A binder for this site has to cover exposed aromatic and aliphatic side chains while also accommodating the charged and polar groups that lie among them. Burying a greasy surface is generally favorable, but taking water away from a charge is costly unless a partner replaces it. The target is an FMN-binding split barrel domain-containing general stress protein from Eubacteriales, and the binder is a 76-residue minibinder.

Target sequence: MTKDEIMNLVNRSLFATIGYTDERGRQNVRRVFCVWHKGLGRHLISTNTSSAHVQSLLKNGNACLYFSDDATFEGLCLFGNAVIHFEREYKELLWNEGDEKYYPKGVEDEDYCILEFIADSGRFYRYDGKGDLTASEIAASDAGREFENGYSAFNARVRNYS

Starting binder sequence: MEEITAIELVNEQAEEAERNAGDDPRGTITPEEVGAVLFLMEQRGVDVNEPLSRDELLRLYREVIPIVDAGHPAFD

Modelled complex:
């Protein structure tokens, strides 16, 4: 996969799978919404403070974020660290009208938090080859744009249609 | 044979869900979820602004809405 193809896989993914280690040392995975990213290196995910994955990541931030497409046989694993944010600045960035459905107290709801995944390496696979992403390649993917997730850009356009 | 845009159809579904939810906000479809549904439809080759068969768009909606619901943080 080329750098552009790897970024395209990330941009078209509504979901990723986060991998984390629980308090017993077991490896766990779960699906997360890929609502925001900047390059390959930085991903923001809105989630519940009370969730098992957040409670585990508060104690051990070592994580991976996995993207795949069954139709194209593409896979990408990003390795790095997850940081949980409770700061209003982060929470407002991803807050949407109607999120009171999930967080009745609004943006200040204590069960609302932001997971920041910071990648430092990766591994990709496709039918025609596989390889690794170095820290410098991931840093280079972060050039210039704050929002590069196709879902987030599309969501902004759709709001203007209604 | 009726034609509708994907944007119109999905917004109709969100309005119907709101009517059916009564006082329970968990039964609604949020603006973000509308966007996610339309994003998935566009990935599957739908021009969301083009009038297409209502029945075909509704079939596709029914395929994609469970994907959006399953991924939501509230189902942690």
């Amino acid at each position: 996969m080329t750098k552009d193809e790897i970024m395209n896989l990330v941009n078209r993914s509504l979901f990723a799978t986060i991998g984390y280690t629980d308090e017993r040392g077991r490896q766990n995975v779960r699906r997360v919404f890929c609502v925001w990213h900047k390059g390959l290196g930085r991903h923001l995910i809105s989630t519940n403070t009370s969730s098992a994955h957040v409670q585990s990541l508060l104690k051990n931030g070592n994580a991976c974020l996995y993207f795949s497409d069954d139709a194209t046989f593409e896979g990408l694993c990003l390795f790095g660290n997850a940081v949980i944010h409770f700061e209003r600045e982060y929470k407002e960035l991803l807050w949407n009208e109607g999120d009171e459905k999930y967080y009745p107290k609004g943006v200040e709801d204590e069960d609302y938090c932001i997971l920041e995944f910071i990648a430092d390496s990766g591994r990709f696979y496709r039918y025609d080859g596989k390889g690794d992403l170095t820290a410098s390649e991931i840093a280079a993917s972060d050039a210039g744009r704050e929002f590069e997730n196709g879902y987030s850009a599309f969501n902004a356009r759709v709001r203007n249609y209604s | 044979m009726e034609e509708i845009t994907a944007i119109e159809l999905v917004n109709e579904q969100a309005e119907e869900a709101e009517r059916n939810a009564g006082d329970d906000p968990r039964g609604t479809i949020t603006p973000e979820e509308v966007g996610a549904v339309l994003f998935l439809m566009e990935q599957r080759g739908v021009d969301v602004n083009e009038p297409l068969s209502r029945d075909e768009l509704l079939r596709l909606y029914r395929e994609v809405i469970p994907i959006v619901d399953a991924g939501h943080p509230a189902f942690d």

Nothing here is measured; every structure and every effect is a computed prediction. Each mutant is made from the best design so far, called the working design, and is compared with it.

## Mutant 1: F39Y

The short version for F39Y is that predicted binding gets worse. The binder's F39, in helix 2, lies against the target's R12, G150, Y151 and F154. Tyrosine adds a hydroxyl that may be hard to accommodate in this arrangement, but the mutant cannot be placed reliably on the target, so its contacts are unknown. The starting sequence remains the working design.

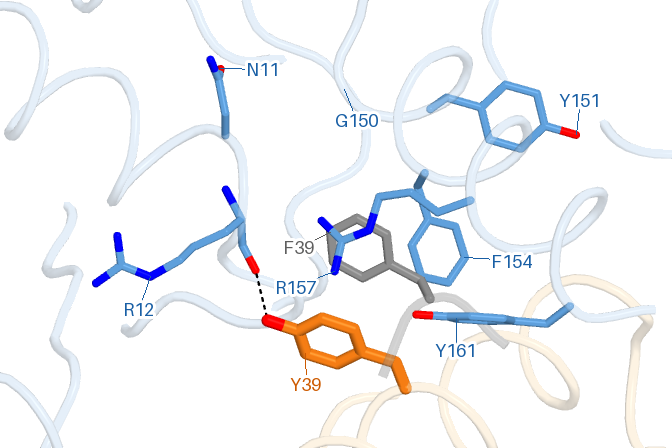
F39Y near the target's R12, Y151 and F154, with the old side chain gray, the new one orange and target residues blue. Dashes in these pictures mark polar contacts in a single prediction; only those that persist from model to model count as bonds in the text.

## Mutant 2: E32S/E42M

Once E32S/E42M is in the sequence, affinity is expected to be lower. Both glutamates belong to helix 2: E32 hydrogen-bonds to the target's N96 and Y151, while E42 touches the target's F154 and forms a salt bridge with its R157. Serine may be too short for the first job, and methionine has no charge for the second. No dependable bound structure emerges, and the pair is dropped without either being singled out.

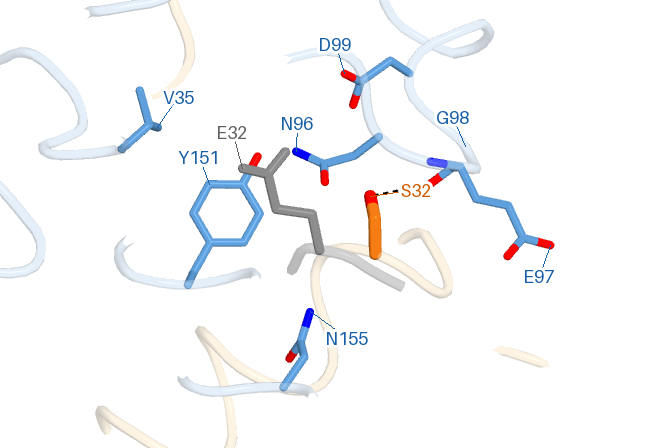
E32S beside the target's N96, D99 and Y151.

## Mutant 3: I29V/L38E

In the I29V/L38E mutant, the modelled interaction with the target is weakened. The binder's loop residue I29 only grazes the target's K101, whereas L38 in helix 2 rests on the target's F154 and V158. A carboxylate against that nonpolar patch is a plausible cause, though the binding mode is uncertain and neither substitution is tested alone. Neither is kept.

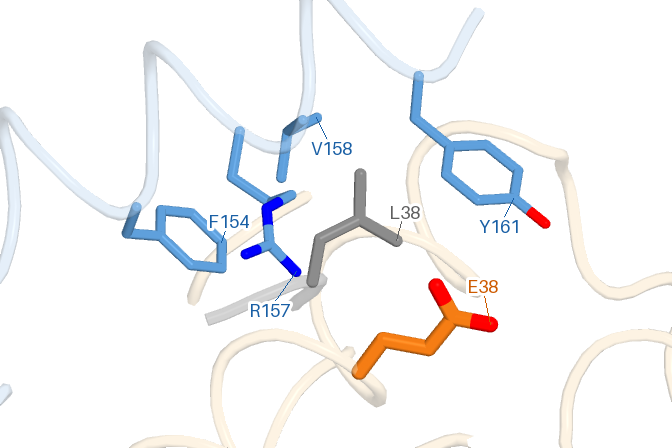
L38E with the target's F154, R157, V158 and Y161.

## Mutant 4: A36S

The A36S mutant's computed affinity seems lower than that of the working design. The methyl group of A36, in helix 2, meets the target's L14. Serine is similar in size but polar, so it probably suits a leucine neighbor less well. There is no trustworthy model of the complex to confirm this, and alanine stays.

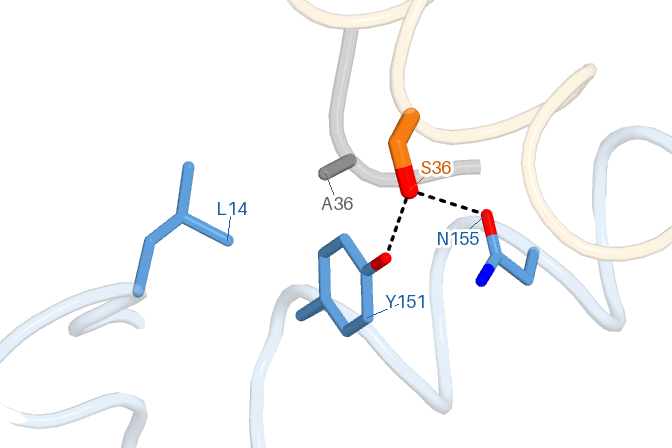
A36S near the target's L14, Y151 and N155.

## Mutant 5: E32Q

The predicted grip of the E32Q mutant neither tightens nor loosens. Glutamine removes a negative charge close to the target's D99, keeps the hydrogen bond to its N96, and exchanges contact with its Y151 for contact with its F154. Nearby packing also rearranges. Relieving charge repulsion is apparently not enough, or is offset by the lost bond, and E32Q is not adopted.

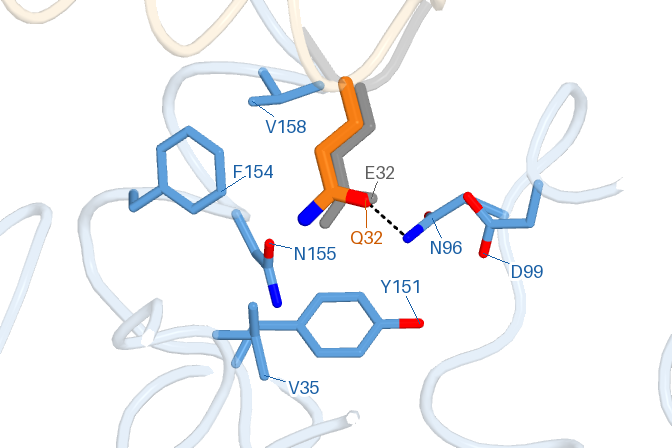
E32Q among the target's N96, D99, Y151 and F154.

## Mutant 6: E32F

E32F is predicted to render the binder more potent at binding the target. The glutamate's hydrogen bonds disappear, and a phenyl ring settles against the target's F33, N96 and Y151. Since neutral glutamine brings no gain, the benefit probably comes from the ring's packing more than from charge removal alone. E32F enters the working design.

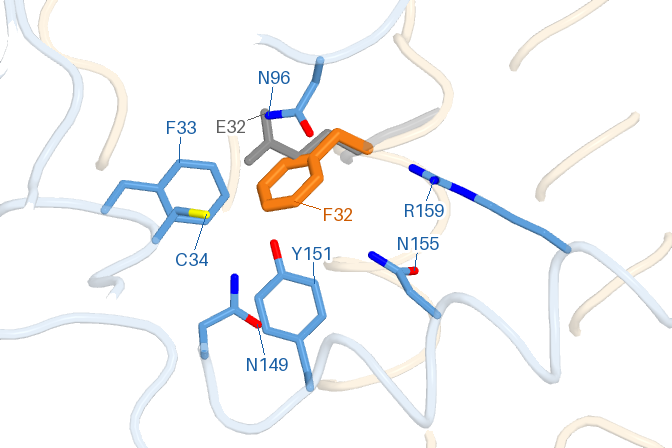
E32F with the target's F33, N96 and Y151.

## Mutant 7: E42A/A70Q

For E42A/A70Q, the short version is no expected change in binding. In the current complex, the binder's E42 simply leans on the target's F154, and alanine does the same. Position 70 in helix 3 hardly reaches the target's R31 with either side chain. New backbone hydrogen bonds from binder residues 32 and 36 to the target's Y151 bring no net advantage, so the pair is left behind.

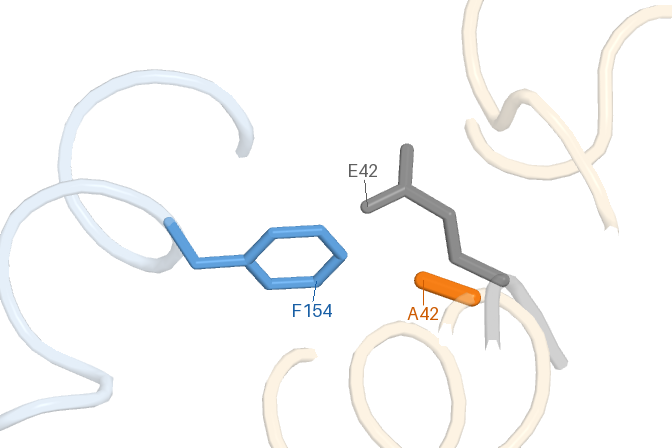
E42A beside the target's F154.

## Mutant 8: D69K

With D69K in the sequence, predicted affinity is higher. D69 in helix 3 has no lasting contact with the target, but the longer lysine donates a hydrogen bond to the target's Y102. The target's K101 also changes partners, giving up bonds to the binder's T28 backbone and E33 for salt bridges with E18 and D23 and a bond to the G22 backbone. Both the direct contact and this reorganization may contribute. D69K is carried forward alongside E32F.

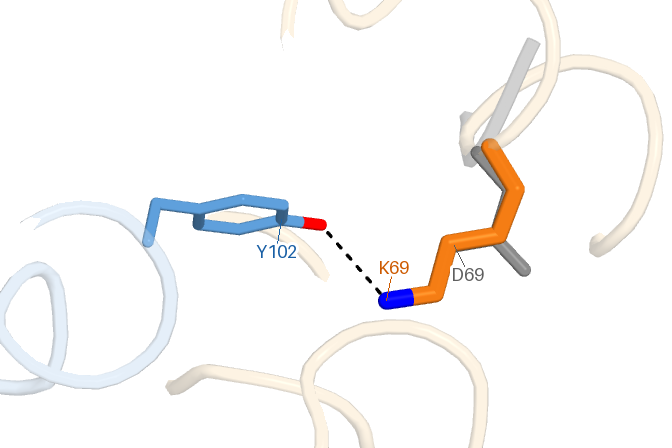
D69K beside the target's Y102.

## Mutant 9: F32Y/D76E

In the F32Y/D76E mutant, the computed interaction is weaker. The binder's F32 now contacts the target's F33, V35 and N96; tyrosine keeps only the last of these and picks up the target's F154. At the binder's C-terminus, either acid pairs with the target's R30. The altered ring packing is the more obvious suspect, but it is not isolated, and the binder's T30 also loses contacts. Both substitutions are discarded.

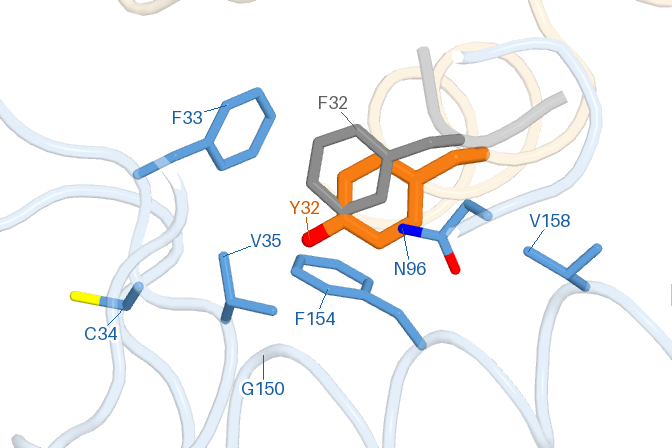
F32Y among the target's F33, V35, N96 and F154.

## Mutant 10: A74R

Compared with the working design, A74R appears to have lower predicted affinity. The binder's A74, in the C-terminal loop, sits against the target's Y102. Arginine preserves that contact, bonds to the same residue's backbone and forms a salt bridge with the target's D111. However, the binder's G22 and D23 release the target's K101, which suggests that local gains can be outweighed elsewhere. Alanine is retained.

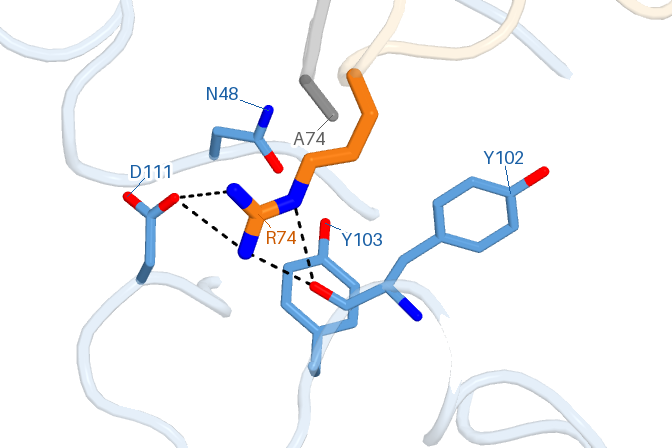
A74R with the target's Y102, Y103 and D111.

## Mutant 11: E50K

The modelled grip of E50K on the target is unchanged. Binder position 50 lies in a loop, and neither glutamate nor lysine makes a persistent contact there. The charge reversal is presumably too far from the interface to matter, and it is not carried forward.

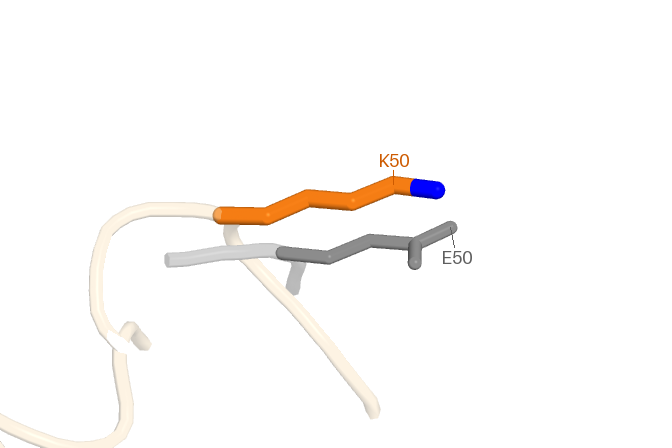
E50K, with no target residue close enough to be drawn.

## Mutant 12: T28W/E33I

T28W/E33I leaves the binder far less potent in predicted binding. In loop position 28, tryptophan touches the target's Y102 as well as its K101, which threonine already contacts. In helix 2, isoleucine loses the hydrogen bond from E33 to the target's Y102 and scarcely reaches that ring. The binder shifts, and its G22, D23 and P25 all part from the target's K101. Added bulk, the missing bond or both may be responsible, and the pair is rejected.

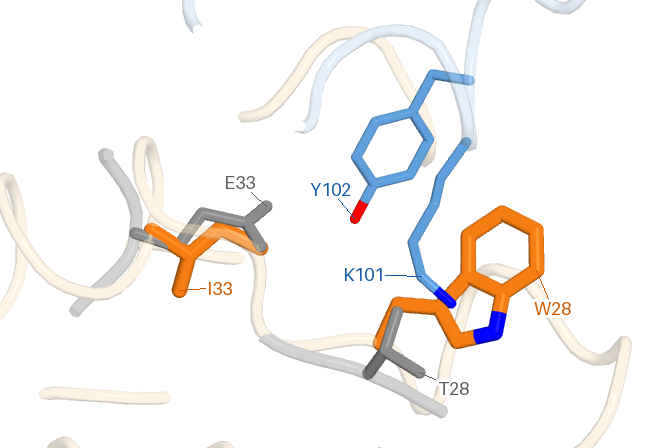
T28W/E33I beside the target's K101 and Y102.

## Mutant 13: A74G

In short, A74G is expected to bind worse. Without its methyl group, binder residue 74 leaves the target's Y102 and only brushes its N48. The links from the binder's G22 and D23 to the target's K101 are lost as well. Alanine stays: it outperforms both glycine and arginine, perhaps because it supplies some packing while demanding little room.

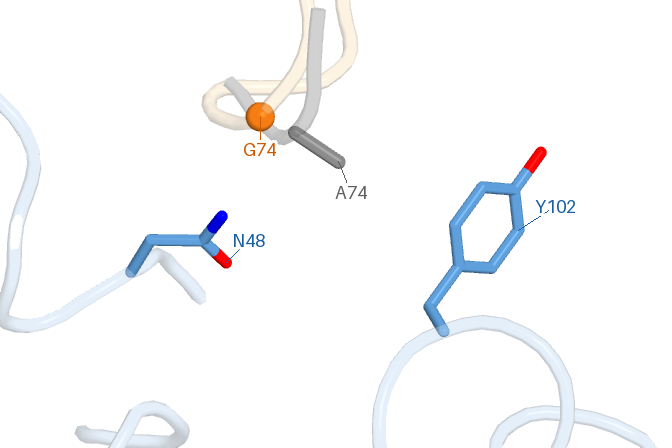
A74G near the target's N48 and Y102.

## Mutant 14: F32L

Once F32L is introduced, computed affinity is far lower. The binder gives up the ring that contacts the target's F33, V35 and N96, and no reliable bound arrangement is found. Leucine is also hydrophobic, so greasiness alone seems insufficient here. The flat shape and reach of phenylalanine probably matter, and F32 is kept.

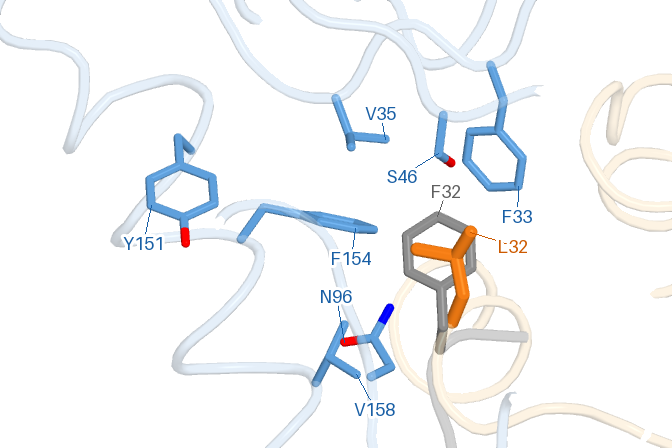
F32L among the target's F33, V35 and N96.

## Mutant 15: L60A

In the L60A mutant, the predicted interaction is preserved. Neither side chain at this helix 3 position engages the target consistently, and a new contact between the binder's I7 and the target's S162 makes no evident difference. The working design keeps its leucine.

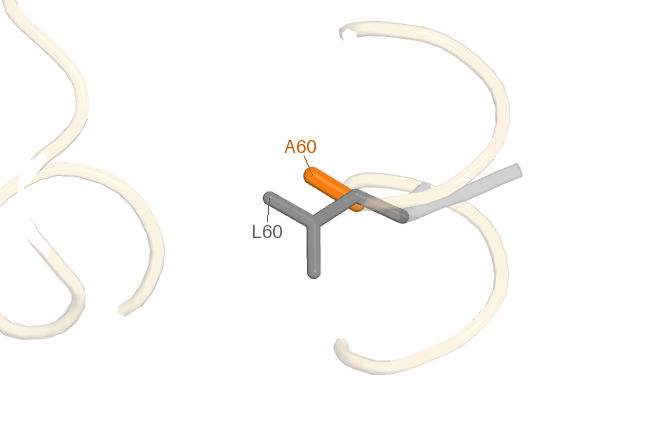
L60A, with no target residue near enough to show.

## Mutant 16: A36L

The modelled affinity of A36L seems to fall below that of the working design. Alanine touches the target's L14, and leucine extends to its F33 and Y151 too. Meanwhile, the binder's F32 loses the target's V35, and the binder's G22 and D23 lose the target's K101. Position 36 is one helical turn from F32, so extra bulk may disturb that ring. With serine also unfavorable, small and nonpolar looks preferable, and A36 remains.

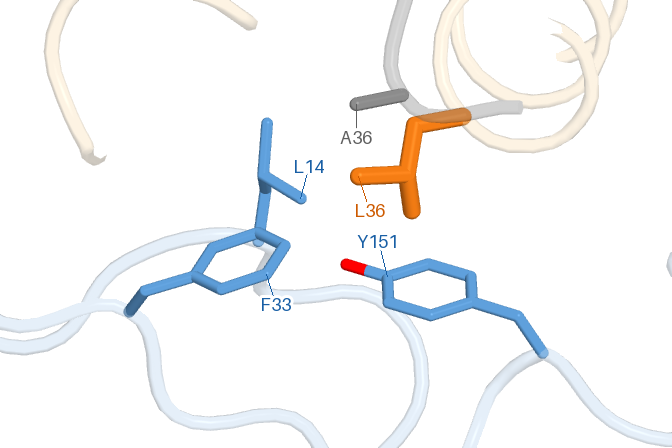
A36L with the target's L14, F33 and Y151.

## Mutant 17: P25Q/E33L

The grip of the P25Q/E33L mutant is predicted to loosen. The binder's loop residue P25 contacts the target's K101 and Y102, whereas glutamine reaches only the lysine. Leucine at binder position 33 lies against the target's F33 and Y102 but cannot make the glutamate's hydrogen bond. The binder's G22 and D23 again disengage. Both mutants lacking E33 fare worse, hinting that its bond matters, although each carries a second substitution. The pair is not kept.

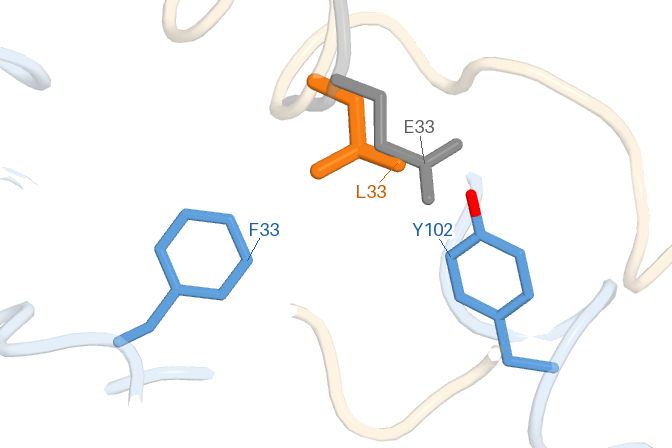
E33L beside the target's F33 and Y102.

## Mutant 18: F39Y/G71A

F39Y/G71A renders the binder far more potent in computed binding. Y39 retains the phenylalanine's contacts with the target's R12, L14 and F154 and adds its A153 and R157. It also hydrogen-bonds to the backbone of the target's R12 and, through its own backbone, to the target's Y161. In helix 3, A71 keeps the glycine's backbone bond to the target's R30 and now fits against the target's F15, R31 and F33. Alanine generally stabilizes a helix better than glycine does, too.

F39Y alone is unfavorable in the starting sequence. G71A may therefore supply the gain, or tyrosine may fit better in the interface as it now stands; no mutant separates these explanations. Both substitutions join the working design.

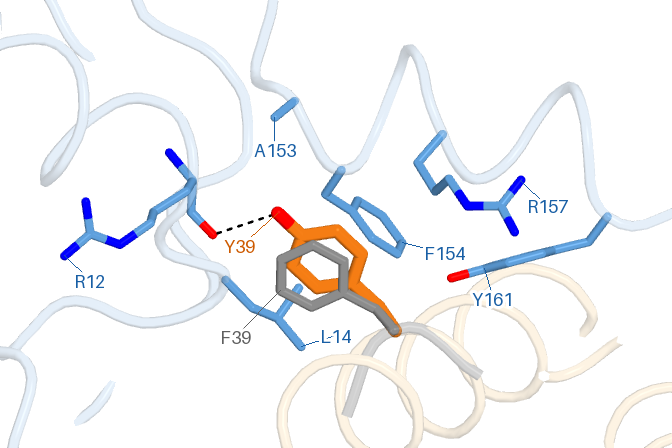
F39Y among the target's R12, L14, A153, F154, R157 and Y161.

## Mutant 19: T30N/P73Q

The short version for T30N/P73Q is much worse predicted binding. Both positions lie in binder loops, with T30 against the target's K101 and Y102 and P73 against its T47 and N48. Replacing a branched residue and a rigid one with flexible amides may cost both packing and loop shape. The mutant has no credible placement from which to assign the cause, and it is set aside.

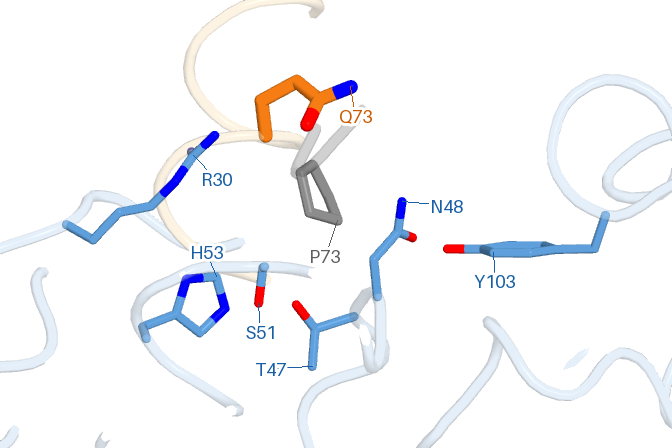
P73Q laid onto the earlier design's pose, near the target's R30, T47 and N48.

## What the target wants

The best design overall is E32F/F39Y/D69K/G71A. It is predicted to bind far better than the start, and its interface is modelled with confidence.

Final binder sequence: MEEITAIELVNEQAEEAERNAGDDPRGTITPFEVGAVLYLMEQRGVDVNEPLSRDELLRLYREVIPIVKAAHPAFD

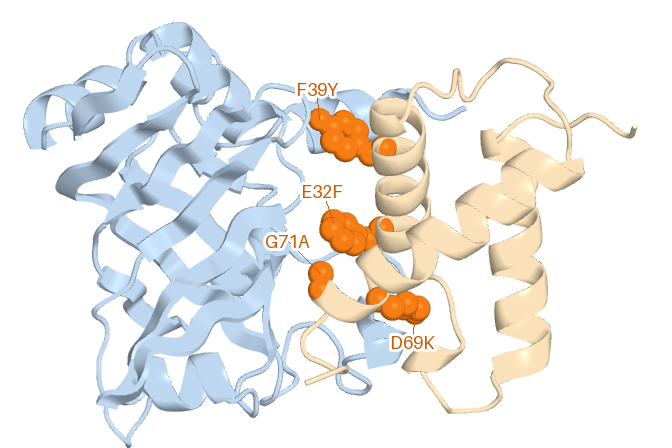
The whole final complex, with the target pale blue, the binder pale orange and side chains that differ from the start as orange spheres.

On binder helix 2, the predictions favor two aromatic anchors with a small alanine at 36 between them. Phenylalanine at 32 covers the target's F33, V35, N96 and F154. Tyrosine at 39 lies among the target's R12, L14, F154 and R157, although its support comes only in combination with alanine at 71, which meets the target's F15, R31 and F33.

Around the target's Y102, they favor hydrogen bonds from a lysine at binder position 69 and, less certainly, a glutamate at 33, with compact residues at 25, 30 and 74 packing nearby. The binder's acidic E18, E42 and D76 pair with the target's K101, R157 and R30 respectively, though none is shown to be essential.

The predictions argue against leucine at binder position 32, serine or added bulk at 36, and glycine or arginine at 74. Paired substitutions give more tentative warnings against tyrosine at 32, aliphatic residues at 33, an acid at 38 and amides at 30 and 73. Changes away from the interface, at 50 and 60, offer little. A side chain that adds contacts is worth keeping only when the predicted interface as a whole benefits.